# Nanobody edits against Clostridium beijerinckii acylphosphatase

Target, acylphosphatase from *Clostridium beijerinckii*: MIRYSAIVQGRVQGVGFRYFIQLTACKLSLTGWCKNLMNGNVEIEVQGLENNVLSFVSEIKKGNGFAKVSDIDLNILPVLDGEKKFSIKY

Starting binder, a nanobody, numbered sequentially along the chain as shown: QVQLVESGGGLVQAGGSLRLSCAASGSTLRDYAVGWYRQAPGKQRELVAAIFPSDKTGYADSVKGRFTLSRDNAKNTVYLQMNSLKPEDTAVYYCNVDGDRDYWGQGTQVTVSS

Here is the predicted structure of the unmutated complex.
């Protein structure tokens, strides 16, 4: 189990990117949240099995043709107990 | 202001089909992502399907192959076709624009009996 914080820069707001993040996290059995920041970036905390978290980061970096990711800043966080879902946070 | 109205819910037997609609007024949905969420009693709201500005779609694994999203820009409406319905699909279904906190419809009830 690992947990990451990610700050995602690019054309990542207003294009359904948080839906893509949420669906991708659920497909990979990951928990956490994503949030639009006032500066136009998206903040993510994501937790789960290491290979699945790495796959998630790879998918997010690719985008899906409508979000354009220019940079991701990753930091390791302590694992949380009892987190059960991936949600959009405000 | 944008208003969203969900419709098409109802009572259906397991294995049946329903088509939900999310109609918008006040602004066009043409260039926006639209998501469908559902909430069963005592549970948190979950994303089940999304249609993106490119008209690509994404689905939660629990509904993949059974639910299909489409968009009709002339009617300013997004449709969720739900086939092979199961009792666990019972929930209030909500549409939302781009995950925005403030752009939700009031919901439409779907009840699937065994």
């Amino acid at each position: 189990m690992i947990r990451y914080s990610a700050i995602v820069q690019g054309r990542v707001q207003g294009v359904g990117f948080r839906y893509f993040i949420q669906l991708t996290a659920c497909k990979l059995s990951l928990t956490g949240w994503c949030k639009n920041l006032m500066n136009g970036n998206v903040e993510i905390e994501v937790q789960g099995l290491e290979n699945n978290v790495l796959s998630f980061v790879s998918e997010i970096k690719k985008g899906n043709g409508f979000a354009k990711v220019s940079d991701i800043d990753l930091n390791i966080l302590p694992v949380l107990d009892g987190e059960k879902k991936f949600s959009i946070k405000y | 202001q944008v208003q969203l109205v969900e419709s098409g819910g109802g009572l259906v037997q397991a294995g049946g089909s329903l088509r939900l609609s999310c109609a918008a007024s006040g602004s066009t949905l043409r260039d926006y992502a639209v998501g469908w969420y559902r909430q069963a009693p005592g549970k948190q709201r979950e994303l089940v399907a999304a249609i993106f500005p490119s008209d690509k779609t994404g689905y939660a694994d629990s509904v993949k192959g059974r639910f299909t999203l489409s968009r009709d820009n002339a009617k300013n409406t997004v449709y969720l076709q739900m086939n092979s319905l199961k009792p666990e699909d019972t929930a209030v279904y909500y549409c939302n624009v781009d995950g925005d906190r403030d752009y939700w419809g009031q919901g439409t009830q779907v009840t699937v009996s065994s």

Every structure and every outcome on this page is computed by a structure prediction model, and none has been checked at the bench.

## CDR2 and CDR3 around the target's G14–F20 stretch

The first mutant carries two edits, F52Y in CDR2 and D98E in CDR3. One would expect the F52Y/D98E variant, compared with the starting design, to bind the target more tightly. F52 sits against the target's G16, Y19, F20 and F66. Y52 keeps all four neighbors and adds a side-chain H-bond to the backbone of F20. D98 H-bonds through its side chain to the backbone of G14 and G16. E98 keeps the G14 bond and gains a salt bridge with the target's R18 and an H-bond to N36. The longer acid probably reaches those partners more easily, but the edits came together, so the gain can't be split between them. Both carry forward, and this mutant is the running best.

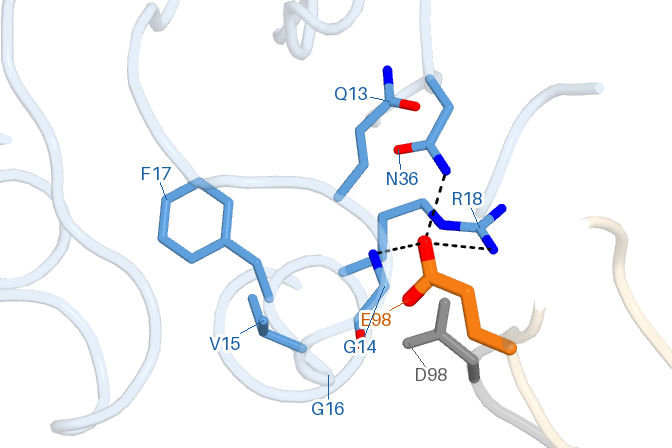
Close-up of D98E, with the old side chain in gray, the new one in orange and target residues including G14, R18 and N36 in blue. Dashes in these pictures mark polar contacts in a single prediction; some don't hold up in repeat predictions, and the text doesn't count them.

The next mutant combines Y52F and S54T, both in CDR2. In the presence of Y52F and S54T, predicted binding to the target appears diminished. F52 still lies against the target's G16, Y19 and F20, but it no longer has the hydroxyl that H-bonded to the F20 backbone. T54 touches F66 just as S54 did. The lost H-bond is a likely contributor, though S54T can't be cleared on this evidence. The running best stays as it was.

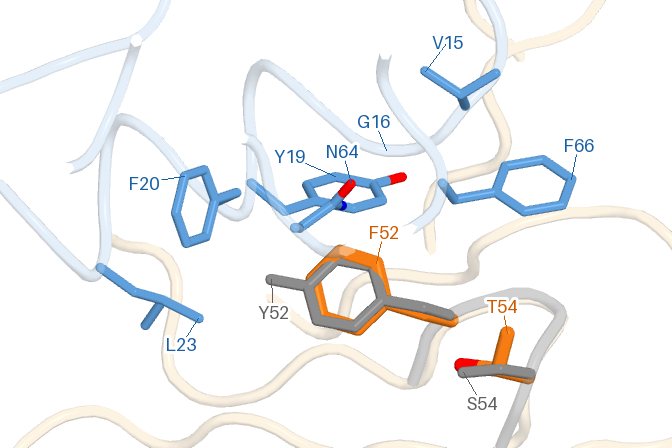
Close-up of Y52F and S54T near the target's G16, Y19, F20 and F66.

Another mutant pairs P53M in CDR2 with E98H in CDR3. Bottom line on P53M/E98H: much poorer predicted binding. M53 keeps P53's contact with the target's F66 and adds one with V15. H98, however, sits against R18 and Y19 and makes none of E98's polar contacts: the G14 backbone bond, the R18 salt bridge and the N36 bond all go. Y52 also loses touch with Y19 and F66. Histidine lacks glutamate's negative charge, which may explain part of the drop, but the two edits aren't separated. Neither is kept.

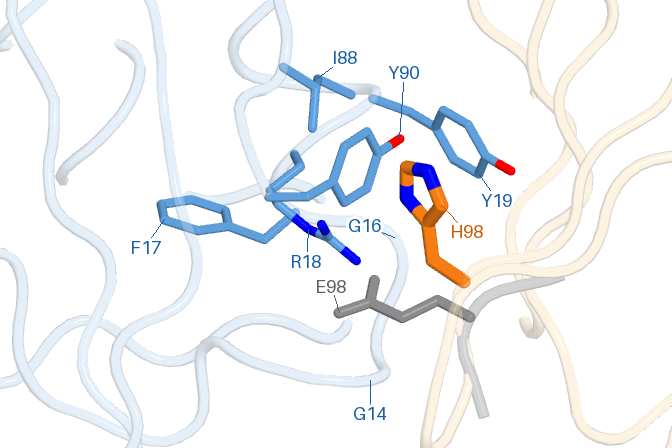
Close-up of E98H beside target residues including G14, R18 and Y19.

Next come N96P and E98Q, both in CDR3. N96P/E98Q in the binder is expected to lower affinity for the target by a wide margin. N96 H-bonds to the target's Y19 through both its backbone and its side chain, and P96 keeps only the backbone bond. Q98 rests against G16, R18 and Y19 without the salt bridge or the bonds to G14 and N36. The disturbance spreads, as G35 loses its backbone H-bond to Y19 and Y52 loses its H-bond to the F20 backbone. Glutamine is close to glutamate in size but uncharged, so the missing charge may matter here. N96P could be just as responsible, and the running best is unchanged.

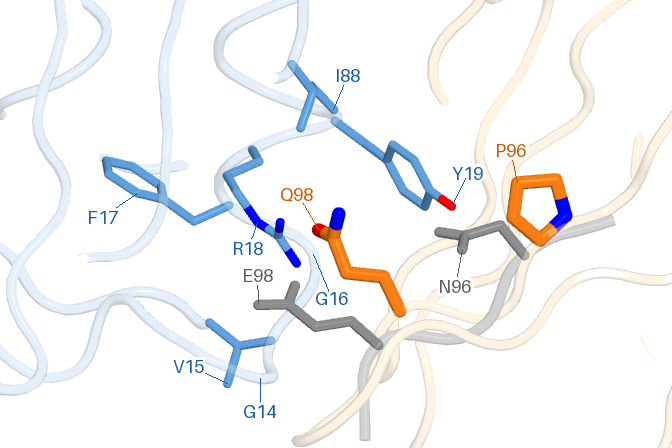
Close-up of E98Q and N96P near target residues including G16, R18 and Y19.

## Along CDR2

This mutant has a single edit, Y52N. The Y52N variant's predicted affinity for the target was maintained. N52 gives up the aromatic contacts with the target's G16, Y19 and F20, but it still touches F66 and H-bonds through its side chain to the backbone of V15. Nearby, P53 reaches V15 and K56 reaches G65, while D102 loses its salt bridge with R18. The new polar contacts may offset the lost ring. Since the result is no better, the running best keeps Y52.

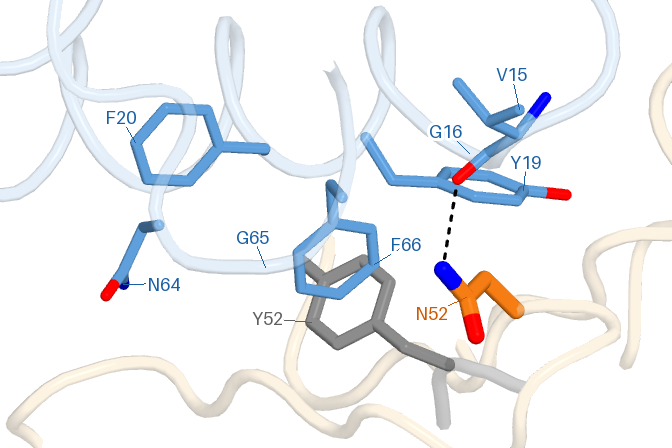
Close-up of Y52N near target residues including V15, G16, Y19, F20 and F66.

G58A and Y59V come together, further along CDR2. Binding-wise, the G58A/Y59V variant is unchanged in the prediction. Both original residues only graze the target's L23, and so do their replacements. Y52 loses its H-bond to the F20 backbone in this model, with no visible cost. Small changes at the rim would be expected to matter little. The edits aren't carried forward.

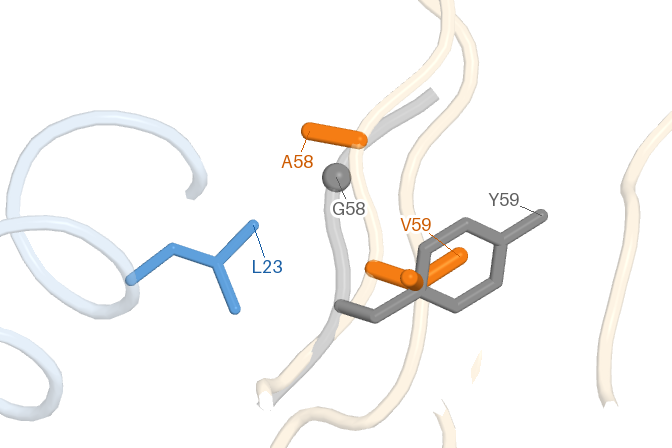
Close-up of G58A and Y59V near the target's L23.

## CDR1 at position 33

This mutant joins A33R in CDR1 to E98S in CDR3. One would expect the A33R/E98S variant, compared with the running best, to bind the target far more weakly. A33 is a small residue against the target's Y19, and E98 holds the G14 backbone, R18 and N36. With both replaced, the model no longer places the binder reliably, so there are no new contacts to read. Arginine is far bulkier than alanine, and serine has no charge to offer R18. Either change could be at fault, and neither is kept.

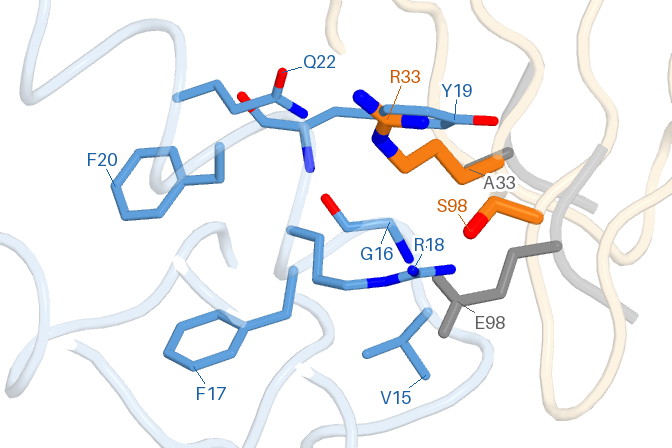
Close-up of A33R and E98S, the variant laid onto the earlier design's pose, near target residues including G16, R18 and Y19.

A33S tests the same CDR1 position alone. In the presence of A33S, predicted binding to the target appears diminished. S33 still touches the target's Y19 and even gains a side-chain H-bond to the backbone of G16. Meanwhile Y52 loses its contact with F66. Serine is more polar than alanine and may sit less comfortably against Y19, but the contacts don't really account for the drop. A33 stays.

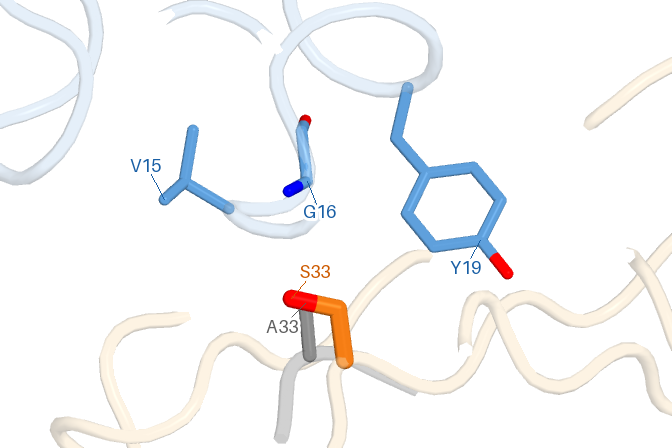
Close-up of A33S near the target's V15, G16 and Y19.

## The CDR2 tip, positions 52 and 53

P53E is the only edit in this mutant. Bottom line on P53E: predicted binding unaffected. P53 rests against the target's F66. E53 gives up that contact and forms a salt bridge with R11 instead. A nonpolar contact has been traded for a charged one, and the two may roughly balance. The running best keeps P53.

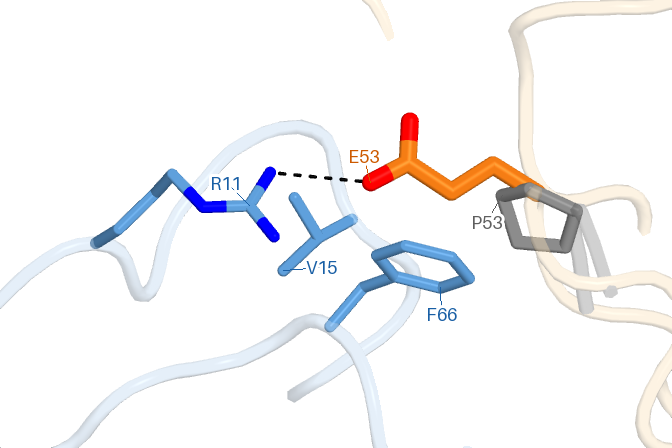
Close-up of P53E near the target's R11, V15 and F66.

Y52W returns to the neighboring position. Y52W in the binder is expected to raise affinity for the target. W52 keeps Y52's contacts with the target's Y19, F20 and F66. Its side-chain H-bond goes to the backbone of G16, where Y52's went to that of F20. The larger aromatic surface, with a polar contact retained, is a plausible reason. As the only edit, it earns the credit, and W52 joins E98 in the running best.

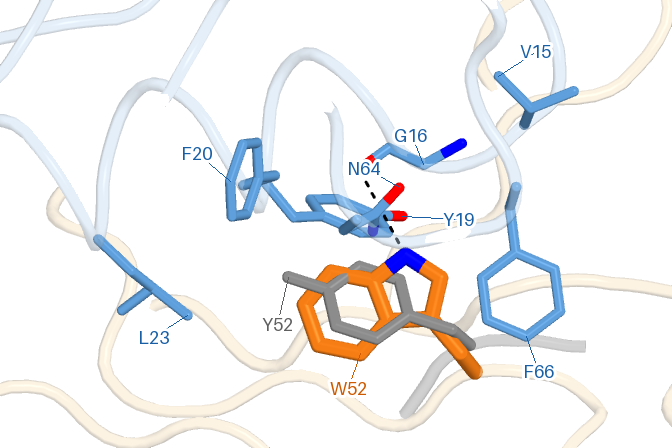
Close-up of Y52W near target residues including G16, Y19, F20 and F66.

W52M then replaces that tryptophan. The W52M variant's predicted affinity for the target decreased sharply. W52 had been touching the target's Y19, F20 and F66 and H-bonding to the G16 backbone. With M52 the model finds no dependable placement, so no replacement contacts can be described. Methionine is nonpolar but has neither an aromatic ring nor a group to H-bond to the G16 backbone, which may be why it can't stand in. W52 remains.

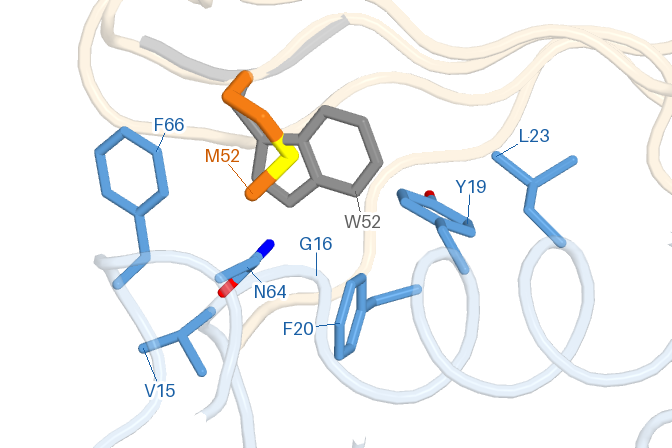
Close-up of W52M, the variant laid onto the earlier design's pose, near target residues including G16, Y19, F20 and F66.

## CDR3 and its CDR1 neighbor

This mutant changes two acids in CDR3, E98R and D102I. Binding-wise, the E98R/D102I variant is impaired in the prediction. In the running best, both acids form salt bridges with the target's R18, and D102 also touches Y90. In the mutant the binder settles in a different pose. R98 now pairs with the target's E43 and E45, and I102 lies against D73 and N75. Replacing two negative charges near R18 with one positive and one neutral side chain probably disfavors the original site. The edits' shares are unknown, and both acids stay.

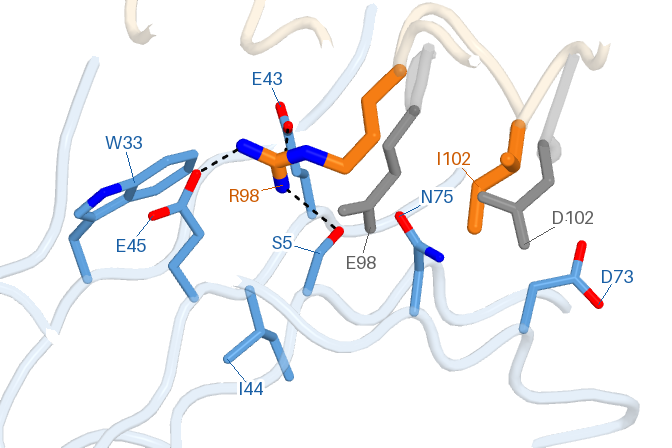
Close-up of E98R and D102I, the old binder laid onto the new pose, near target residues including S5, E43, E45, D73 and N75.

N96M and G99F are also a CDR3 pair. One would expect the N96M/G99F variant, compared with the running best, to bind the target more tightly. M96 gives up N96's side-chain H-bond to the target's Y19 but keeps the backbone H-bond and the contact with that ring. F99 makes no steady contact with the target. Elsewhere, E46 gains a salt bridge with K85, K56 touches F66, and W104 H-bonds to Y90. Methionine's nonpolar side chain may suit Y19, but G99F could contribute indirectly, so the credit stays shared. Both edits enter the running best.

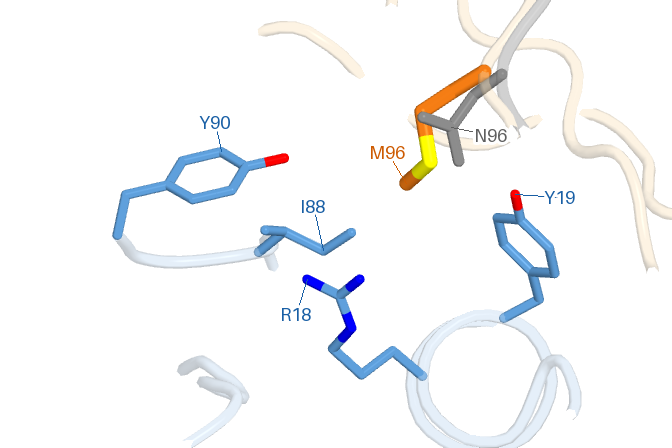
Close-up of N96M near the target's R18, Y19, I88 and Y90.

G35F is a single edit in CDR1. In the presence of G35F, predicted binding to the target appears greatly diminished. G35 has no side chain and offers its backbone for an H-bond to the target's Y19. With F35 the model loses any reliable placement. A large ring where there was only hydrogen probably crowds this tight spot. G35 stays.

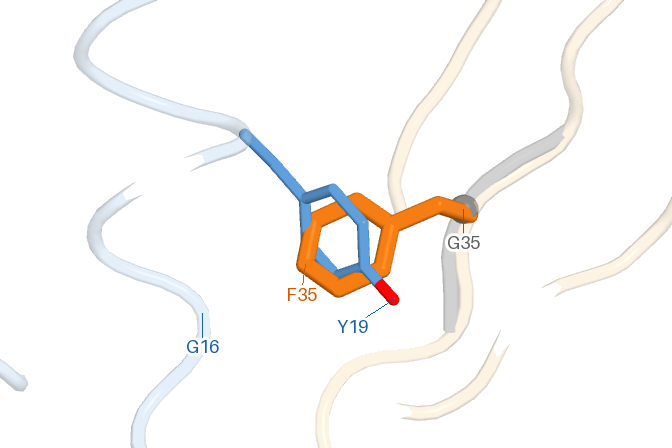
Close-up of G35F near the target's G16 and Y19.

The next mutant combines A33S in CDR1 with D102F in CDR3. Bottom line on A33S/D102F: far poorer predicted binding. D102 forms a salt bridge with the target's R18 and an H-bond to Y90, while A33 rests against Y19. No trustworthy pose emerges for the mutant. Phenylalanine can't pair with R18's charge, a likely part of the problem, though A33S was also unfavorable when tried alone. The running best is unchanged.

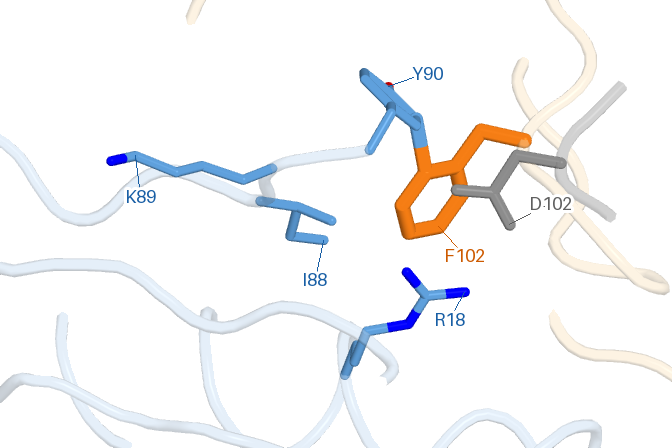
Close-up of D102F near the target's R18, I88, K89 and Y90.

D102N tests that CDR3 position by itself. D102N in the binder is expected to lower affinity for the target severely. N102 still H-bonds to the target's R18 and touches Y90, but the salt bridge and the H-bond to Y90 are gone. W52 also loses its bond to the G16 backbone, and W104 its bond to Y90. Loss of the negative charge is a reasonable suspect. It may not be the whole story, because Y52N lost the same salt bridge at no predicted cost. D102 is retained.

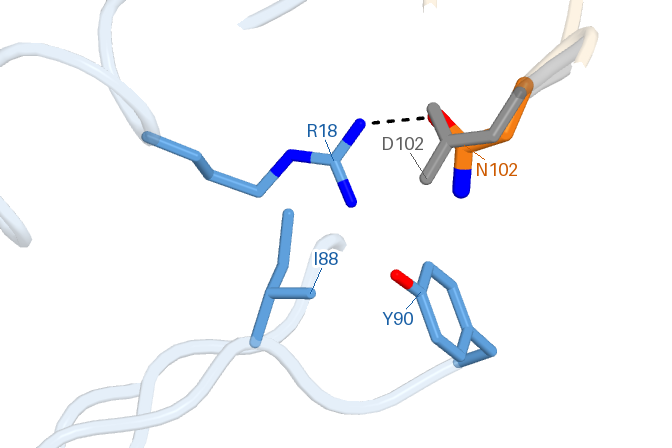
Close-up of D102N near the target's R18, I88 and Y90.

The overall best is therefore the N96M/G99F mutant, which differs from the start by F52W, N96M, D98E and G99F and is predicted to bind far better than it.

Best design: QVQLVESGGGLVQAGGSLRLSCAASGSTLRDYAVGWYRQAPGKQRELVAAIWPSDKTGYADSVKGRFTLSRDNAKNTVYLQMNSLKPEDTAVYYCMVEFDRDYWGQGTQVTVSS

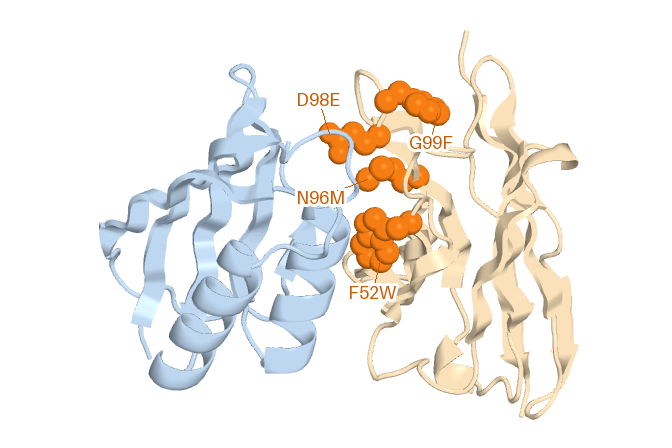
The whole complex, target in pale blue and binder in pale orange, with the side chains that differ from the start as orange spheres.

## What this target wants from a binder

The predictions favor a binder that surrounds the target's Y19, reaches F20 and F66 with CDR2, and meets R18 with acids from CDR3.

Position 52 favors a large aromatic side chain that can also H-bond to the target's backbone. Tryptophan does best, tyrosine and asparagine come out level with each other, and methionine fails badly in place of tryptophan. Phenylalanine looks weaker than tyrosine, but only in company with S54T.

Positions 98 and 102 favor acids. At 102, even the close neutral match asparagine costs a great deal. At 98, glutamate is the best choice seen, but every edit there came with another, so the loss of H, Q, S or R is suggestive rather than isolated.

Close to Y19, the predictions favor staying small in CDR1: alanine at 33, where serine alone is worse, and glycine at 35, where phenylalanine is far worse. Position 96 accepts methionine in the best design, while proline appears only in a poor double mutant. The value of F99 is unresolved, since it has no steady contact of its own.

Positions 53, 58 and 59 look more forgiving. P53E is neutral, as are G58A and Y59V together, so they are reasonable places to change other properties. The things to avoid are bulk at 35, loss of the acid at 102, and a flexible nonpolar chain in place of the aromatic at 52.